A binder for this site on kinesin light chain from Adineta has to satisfy mixed chemistry. The target's helices present leucines and aromatic rings among glutamates, and its nearby tail carries a tryptophan and a phenylalanine. Nonpolar surface must be covered without leaving polar groups buried and unpaired. The binder here is a 118-residue nanobody, with residues numbered sequentially along each chain. All structures and outcomes come from computed predictions, not measurements, and real binding may differ.

Target sequence: MGDYSRALSSYEQALHIQQASLPSNHPDVASSYNNIGSVYRNMGDYSRALSSHEQALHIQQASLPSNHPDVASSYNNIGNVYSDMGDYPNACLFYECALEIGQQVLPSTHSHLQLYKRKVEETQTYYHYTWFS

Starting nanobody: QVQLVESGGGLVQPGGSLRLSCAASGFDFMFYALNWYRQVPGQGLEWVTSISLAGRTKYADSVKGRFTVSRDNPKSTVSLQMNSLKPEDTGVYYCMARRVTRPGERHWGQGTQVTVSS

In silico complex, binder last:
């Protein structure tokens, strides 16, 4: 718990400095939100983890192509939080989003693409047509 | 307040094209799957197409190859390009946004009329 609190304080301080000196849509601001989200996830604060990673995606929407590898990474981060929560249908949904991007922009042998494929395979029995119905 | 507003419907000759647009407000659009449905006269509501959060698309067999769905998250819009229109495409077209996280929220538009007639 102390190591997470120290990491969190460090990332939050970096974010405050970035917000004072960088445009609100700067990629480093998105990276800081993803780091903060990962710390909250490790602490078991899934609500704040999700909020942080979702904020990273909002920033990335404003600053990066929709098929950028960092967007896929943010989707994967959200999938991981839902997986830790035991919400496997939502985990699969977000892993599928990461995989869709990864298939467009990463070589077939890329470790992140292979990771996204494995995550989808592990969770896809929970995936159903929620976005169709 | 949550709102979906369709536009772009109208009267068109068979073989013609229309582009429908759906403007969304009052909710976090990028985290919703977007859908087009149509109400054909004398029939129930028919699913036409869907587009996922990351842009993956699916189409009903009856429109595959003729219709293209797209989304613009910064503008909070979903669009439907309809080419090679047929009389059986006549109906009221609705957009629907479905939140797939946090119990299945659905938001419906008011619809836009498409009439394909010679």
């Amino acid at each position: 718990m102390g190591d997470y609190s120290r990491a969190l304080s460090s990332y939050e301080q970096a974010l405050h400095i970035q917000q004072a000196s960088l445009p609100s849509n700067h990629p480093d601001v998105a990276s800081s939100y993803n780091n903060i989200g990962s710390v909250y996830r490790n602490m078991g604060d899934y609500s704040r983890a999700l909020s942080s990673h979702e904020q990273a995606l909002h920033i990335q929407q404003a600053s990066l192509p929709s098929n950028h590898p960092d967007v896929a990474s943010s989707y994967n981060n959200i999938g991981n939080v839902y997986s830790d929560m035991g919400d496997y249908p939502n985990a699969c949904l977000f892993y599928e989003c990461a995989l869709e991007i990864g298939q467009q922009v990463l070589p077939s042998t890329h470790s992140h693409l292979q990771l996204y494929k494995r995550k989808v395979e592990e969770t896809q029995t929970y995936y159903h047509y929620t976005w169709f119905s | 307040q949550v709102q979906l507003v369709e536009s772009g419907g109208g009267l068109v000759q068979p073989g013609g094209s229309l582009r429908l647009s759906c403007a969304a407000s009052g909710f976090d659009f990028m985290f919703y799957a977007l859908n087009w449905y149509r109400q054909v006269p004398g029939q129930g509501l028919e699913w036409v197409t869907s587009i996922s959060l990351a842009g993956r698309t699916k189409y009903a067999d009856s429109v595959k190859g003729r219709f293209t769905v797209s989304r613009d998250n910064p503008k909070s819009t979903v669009s439907l390009q309809m080419n090679s229109l047929k009389p059986e495409d006549t109906g009221v077209y609705y957009c629907m946004a479905r939140r797939v996280t946090r119990p299945g929220e659905r938001h419906w538009g008011q619809g836009t009329q498409v009439t394909v007639s010679s």

Initially, the nanobody's CDR1 loop lies against the target's Glu54, Leu57, His58 and Gln61. CDR2 reaches the target's Phe94, Cys97, Glu100, Trp131 and Phe132, while CDR3 spans helices and tail. Every swap is made in the nanobody and judged against the working design, the best one so far.

The first design changes aspartate 28 to glycine and arginine 98 to aspartate. Predicted affinity falls sharply, and no reliable complex emerges. In CDR1, Asp28 had hydrogen-bonded to the target's His58; in CDR3, Arg98 had bonded to the backbone of the target's terminal Ser133. Glycine removes the first side chain, and aspartate reverses the charge of the second. Either could be responsible, and neither is kept.

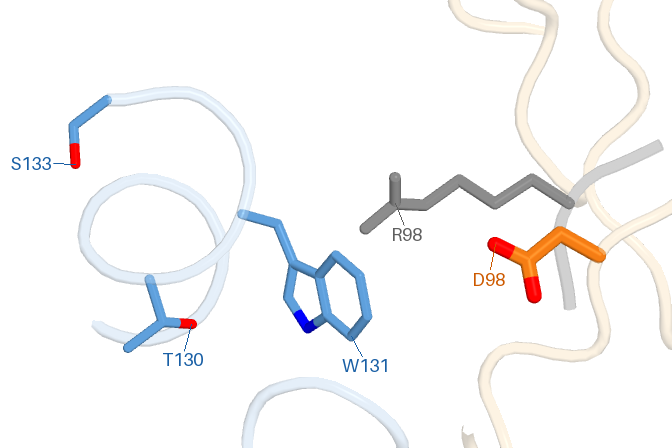
Arginine 98 to aspartate near the target's Thr130, Trp131 and Ser133, with the old side chain gray, the new one orange and target residues blue. Dashes in these pictures mark polar contacts in a single prediction; the text counts only contacts that most of the models share.

The next design takes serine 52 to glycine and valine 100 to threonine. The pair is predicted to strengthen binding. In CDR2, Gly52 only grazes the target's Trp131, against which serine had rested. In CDR3, Val100 had lain on the target's Leu93, whereas Thr100, similar in shape but bearing a hydroxyl, meets Trp131. The loops may settle better around that ring, although the credit cannot be divided. This becomes the working design.

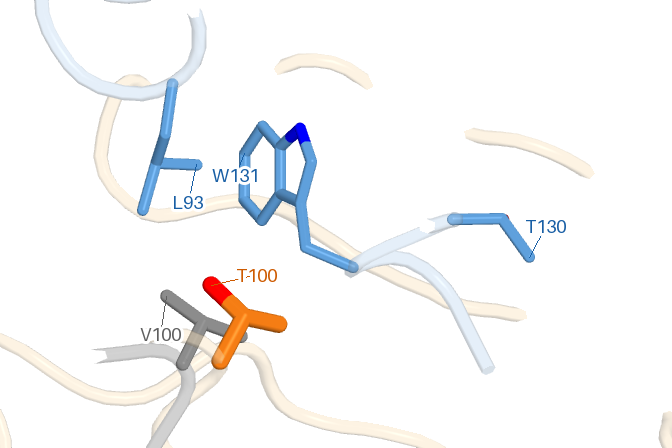
Valine 100 to threonine, with the target's Leu93, Thr130 and Trp131.

Three swaps follow in CDR2: glycine 52 to tryptophan, arginine 56 to lysine and lysine 58 to tryptophan. This binder is expected to fall far short of the working design, and the model cannot place it with confidence. Arg56 had leaned on the target's Glu100, and Lys58 on its Phe132. Lysine preserves the charge at 56, so crowding of the target's aromatic tail by the new tryptophans is the likelier explanation.

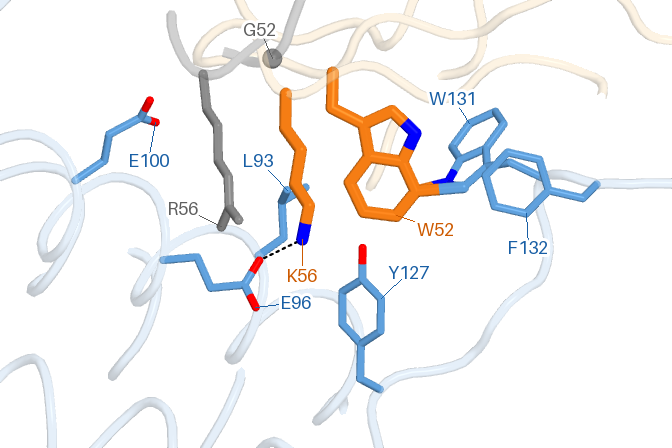
Glycine 52 to tryptophan and arginine 56 to lysine, among the target's Glu100, Trp131 and Phe132.

Put simply, changing isoleucine 51 to tryptophan and arginine 98 to threonine gives a nanobody predicted to hold the target far less tightly. Its position becomes uncertain. Ile51, in CDR2, had no lasting target contact, so a bulky ring there might disturb the nanobody's own packing. Threonine is also probably too short to reproduce the bonds from Arg98 to the backbone of the target's Thr130 and Ser133.

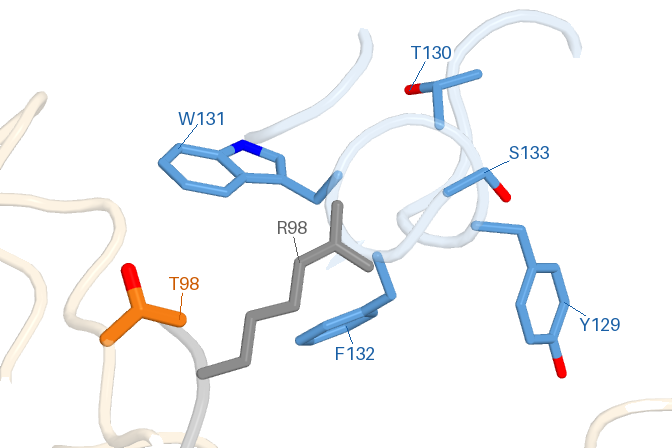
Arginine 98 to threonine beside the target's tail, from Tyr129 to Ser133.

Another design combines asparagine 35 to phenylalanine with alanine 54 to tryptophan. The computed verdict is strongly destabilizing, with no trustworthy binding geometry. Asn35, in CDR1, had not consistently reached the target, but Ala54, in CDR2, sat against the target's Cys97, Glu100 and Ile101. A space that suits a methyl group may well exclude an indole, though the ring at 35 could also interfere.

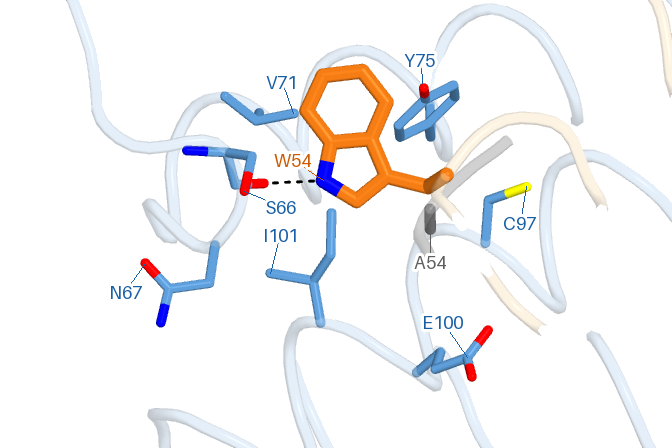
Alanine 54 to tryptophan, with target residues including Tyr75, Cys97, Glu100 and Ile101.

Swapping phenylalanine 31 to isoleucine, arginine 98 to lysine and arginine 99 to histidine brings a large loss in predicted affinity. No dependable complex remains. Phe31, in CDR1, had covered the target's Glu54, Leu57, His58 and Phe94, a spread that isoleucine may struggle to match. Lysine offers fewer hydrogen-bond donors to the target's tail, and histidine, short and mostly neutral, is a poor substitute in Arg99's salt bridge to the target's Glu54.

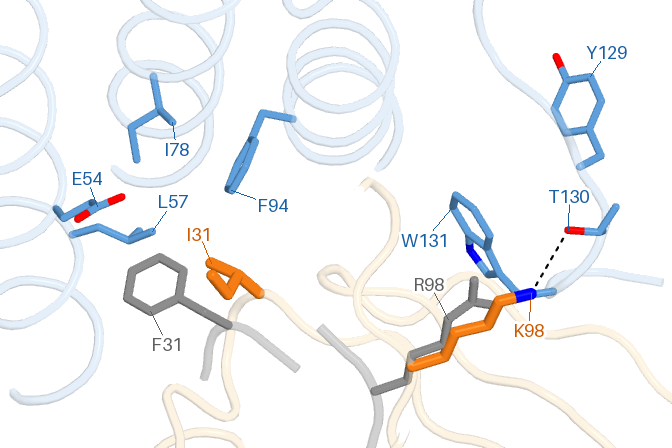
Phenylalanine 31 to isoleucine and arginine 98 to lysine, with the target's Glu54, Leu57, Phe94 and Trp131.

The next swaps are phenylalanine 31 to tyrosine and leucine 53 to phenylalanine. Their modelled effect is to weaken binding greatly, leaving the docking unresolved. Phe31 and CDR2's Leu53 had both touched the target's Phe94, with Leu53 also against its Cys97. An added hydroxyl and a wider ring seem modest changes, but a closely fitted nonpolar patch may have no room for them.

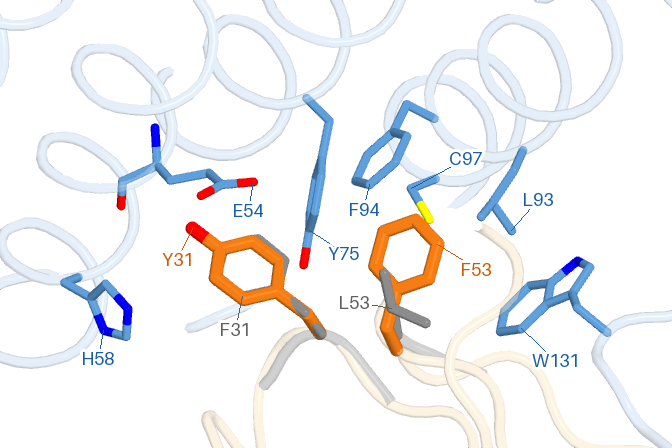
Leucine 53 to phenylalanine and phenylalanine 31 to tyrosine, laid onto the earlier pose near the target's Glu54, His58, Phe94 and Cys97.

With phenylalanine 31 to glycine, leucine 53 to arginine and proline 103 to threonine, the binder is predicted to perform far below the working design. It finds no convincing placement. Glycine strips away the ring that met the target's Phe94, and arginine brings charge to the same nonpolar patch. Pro103 had only brushed the target's Tyr129, but losing its rigidity could loosen CDR3.

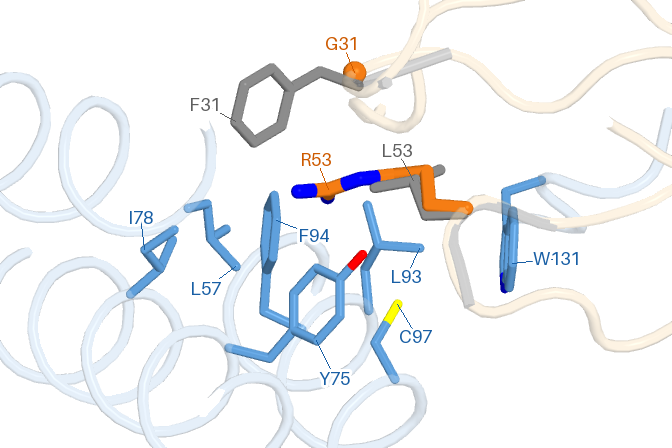
Leucine 53 to arginine and phenylalanine 31 to glycine, laid onto the earlier pose near the target's Leu57, Leu93, Phe94 and Cys97.

Changing methionine 30, arginine 98 and threonine 101 each to asparagine is expected to make the nanobody grip much less tightly. The model gives no credible arrangement. Met30, in CDR1, had stretched across the target's Leu57, His58 and Gln61, where a short polar amide is probably a poor replacement. Arg98's bonds to the target's tail and Thr101's contact with its Asn90 are altered too, so the cause is unresolved.

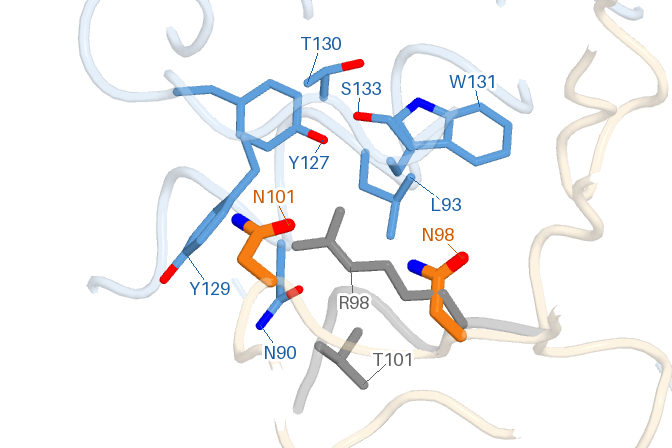
Threonine 101 and arginine 98 to asparagine, laid onto the earlier pose near the target's Asn90, Tyr129, Thr130 and Ser133.

The following design has asparagine 35 to methionine, arginine 98 to glycine and threonine 101 to asparagine. The prediction is that these stabilize the complex. Met35 reaches the target's Trp131, supplying flexible nonpolar surface where there had been no steady contact. Gly98 gives up arginine's hydrogen bonds and just skims that ring. Asn101 lies against the target's Tyr129, and their backbones form a hydrogen bond.

Elsewhere, the nanobody's Leu53 gains a backbone-mediated bond with the target's Tyr75 and contact with its Leu93. These additions apparently outweigh Asp28 approaching the target's like-charged Glu54, and framework Pro74 leaving its Gln61. Arg98 is evidently dispensable in this setting, and Asn101 alone is unlikely to explain the preceding loss. All three swaps enter the working design.

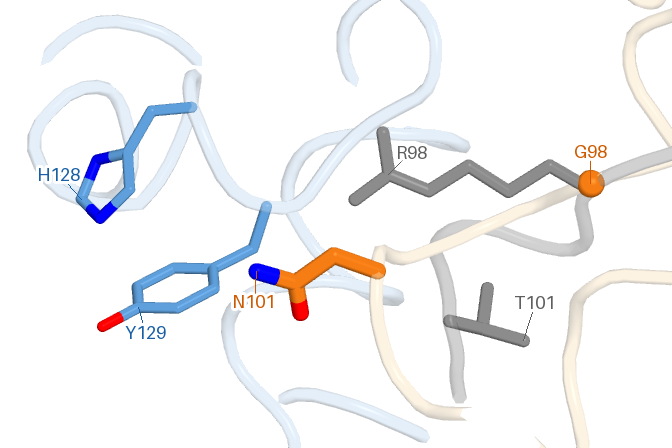
Threonine 101 to asparagine and arginine 98 to glycine, with the old binder laid onto the new pose beside the target's His128 and Tyr129.

Next come methionine 30 to isoleucine, methionine 35 back to asparagine and asparagine 101 to histidine. Predicted affinity drops steeply. Ile30 keeps the target's Leu57 and His58 but misses its Gln61, and Asn35 still touches the target's Trp131. His101 loses the backbone bond to the target's Tyr129 and finds no steady partner. Shorter reach in CDR1 and a detached CDR3 contact may both contribute.

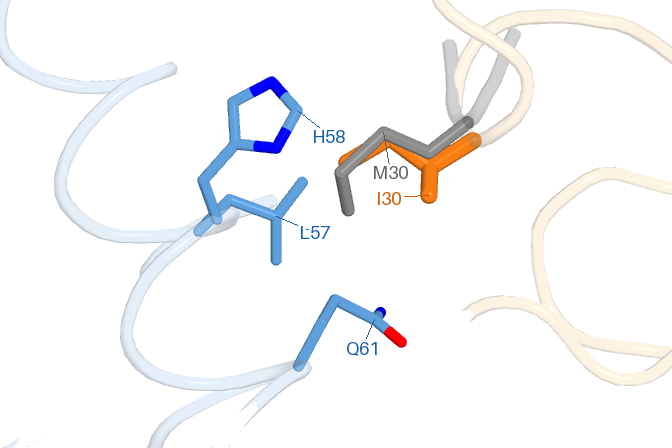
Methionine 30 to isoleucine against the target's Leu57, His58 and Gln61.

Pairing methionine 96 to lysine with asparagine 101 to histidine is modelled to weaken binding severely. Met96, at the base of CDR3, had no regular target contact, and lysine scarcely reaches the target's Ser133. His101 trades the target's Tyr129 for its Pro89. The nanobody's Thr100 gains a hydrogen bond to the target's Asn90, but Leu53 and Ala54 both lose contacts, suggesting that the disturbance spreads to CDR2.

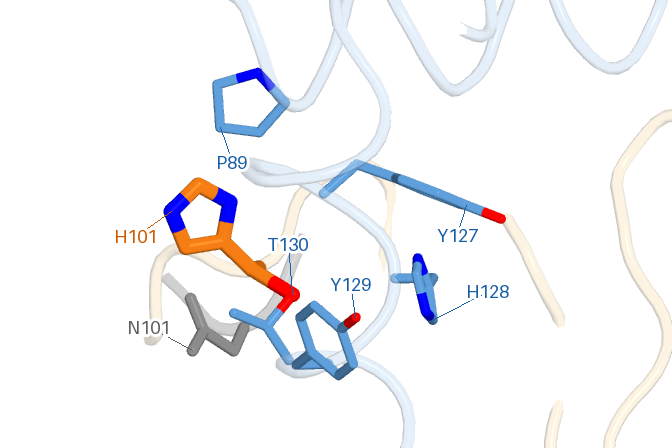
Asparagine 101 to histidine, with the target's Pro89, His128 and Tyr129.

A design carrying leucine 34 to methionine and asparagine 101 to histidine is expected to trail the working design by a wide margin. Position 34, in CDR1, makes no sustained target contact with either side chain. His101 moves from the target's Tyr129 to its Trp131, and hydrogen bonds to the target's Tyr75, Glu100 and Gln61 disappear. Histidine is the stronger suspect, though an internal effect of Met34 remains possible.

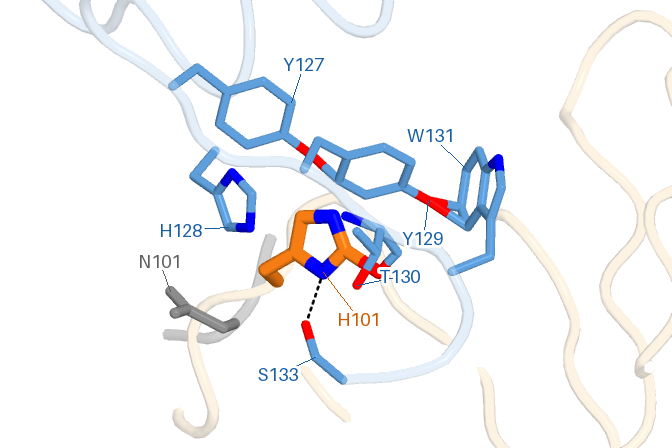
Asparagine 101 to histidine beside the target's Tyr129, Thr130 and Trp131.

Together, methionine 35 to asparagine, methionine 96 to lysine and asparagine 101 to histidine leave the nanobody predicted to stick far less tightly. The whole binder shifts. Asn35 leaves the target's Trp131 and merely grazes its Phe132, while Lys96 grazes its Ser133. His101 now hydrogen-bonds to the target's Tyr82, which seems poor compensation for losing the Tyr129 bond and part of CDR2's hold on the helices.

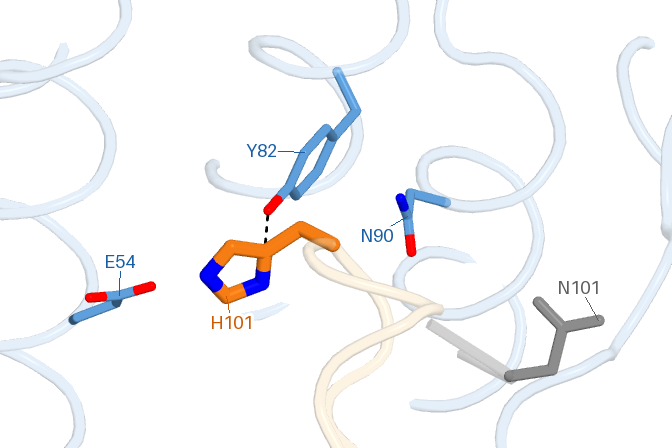
Asparagine 101 to histidine, with the old binder laid onto the new pose near the target's Glu54, Tyr82 and Asn90.

For glycine 98 back to arginine with asparagine 101 to histidine, the computed verdict is destabilizing, though less severely. Arg98 only skims the target's Trp131 and does not recover its former bonds. His101 rests on the target's Pro89 instead of Tyr129, while the nanobody's Phe31 loses the target's Phe94. The bond between Leu53 and the target's Tyr75 also goes. Histidine's changing partners suggest that it has no settled place here.

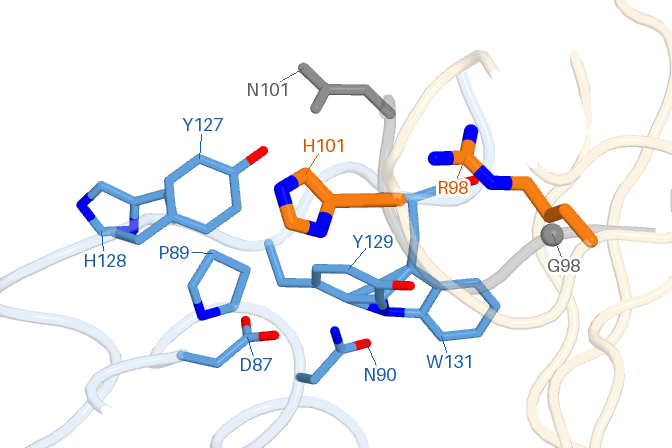
Asparagine 101 to histidine and glycine 98 to arginine, with the target's Pro89, Tyr129 and Trp131.

Swapping methionine 30 to isoleucine and methionine 96 to lysine lowers predicted affinity. Ile30 retains only the target's His58, and framework Asn73 slips off the target's Gln61. Lys96 makes no lasting target contact. The nanobody's Asn101 adds contact with the target's Thr130, yet binding still suffers in the model, plausibly because branched isoleucine covers less of the helix than methionine does. Neither swap is kept.

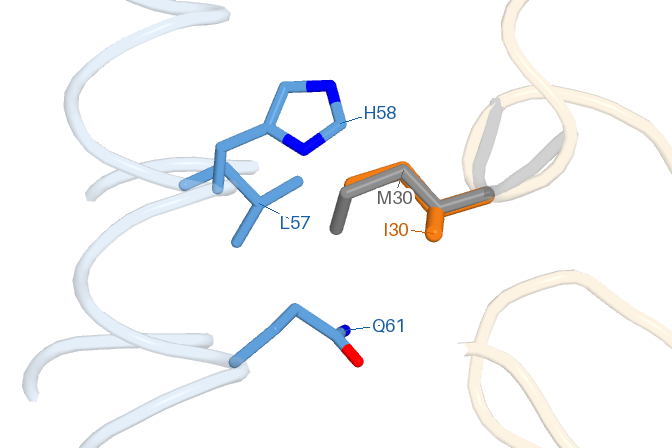
Methionine 30 to isoleucine, with the target's Leu57, His58 and Gln61.

The best design overall is therefore the tenth, which carries Met35, Gly52, Gly98, Thr100 and Asn101. It is predicted to bind far better than the starting nanobody, with a confidently modelled interface.

Final nanobody: QVQLVESGGGLVQPGGSLRLSCAASGFDFMFYALMWYRQVPGQGLEWVTSIGLAGRTKYADSVKGRFTVSRDNPKSTVSLQMNSLKPEDTGVYYCMAGRTNRPGERHWGQGTQVTVSS

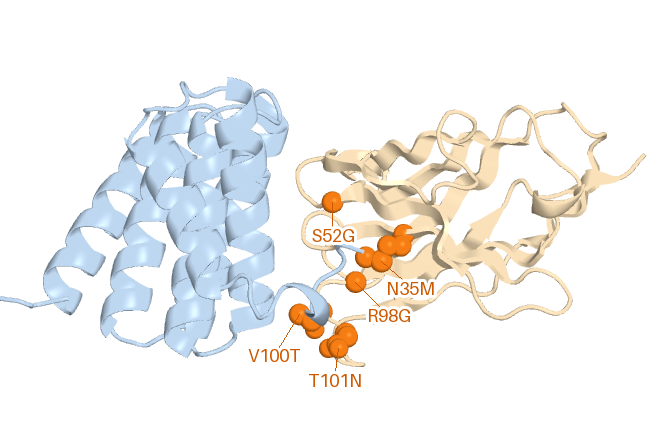
The final complex, with the target pale blue, the binder pale orange and side chains that differ from the start as orange spheres.

The predictions favor a binder that covers this target's helices with closely fitted nonpolar side chains: a long, flexible Met30 across the target's Leu57, His58 and Gln61, Phe31 and Leu53 around its Phe94, and a small Ala54 against its Cys97 and Ile101. At the tail, they favor Met35 on the target's Trp131, glycines at nanobody positions 52 and 98, and Asn101 paired by its backbone with the target's Tyr129. Polar contacts complete the modelled interface, with Arg99 now bonding to the target's Tyr82 and Asn90, and Arg102 forming a salt bridge with its Asp87.

The changes to avoid in the nanobody appear to be histidine at 101, lysine at 96, shorter side chains at 30, replacement of Phe31 or Leu53, and tryptophans in CDR2. Because every design changes several residues at once, these preferences are best supported in the combinations described.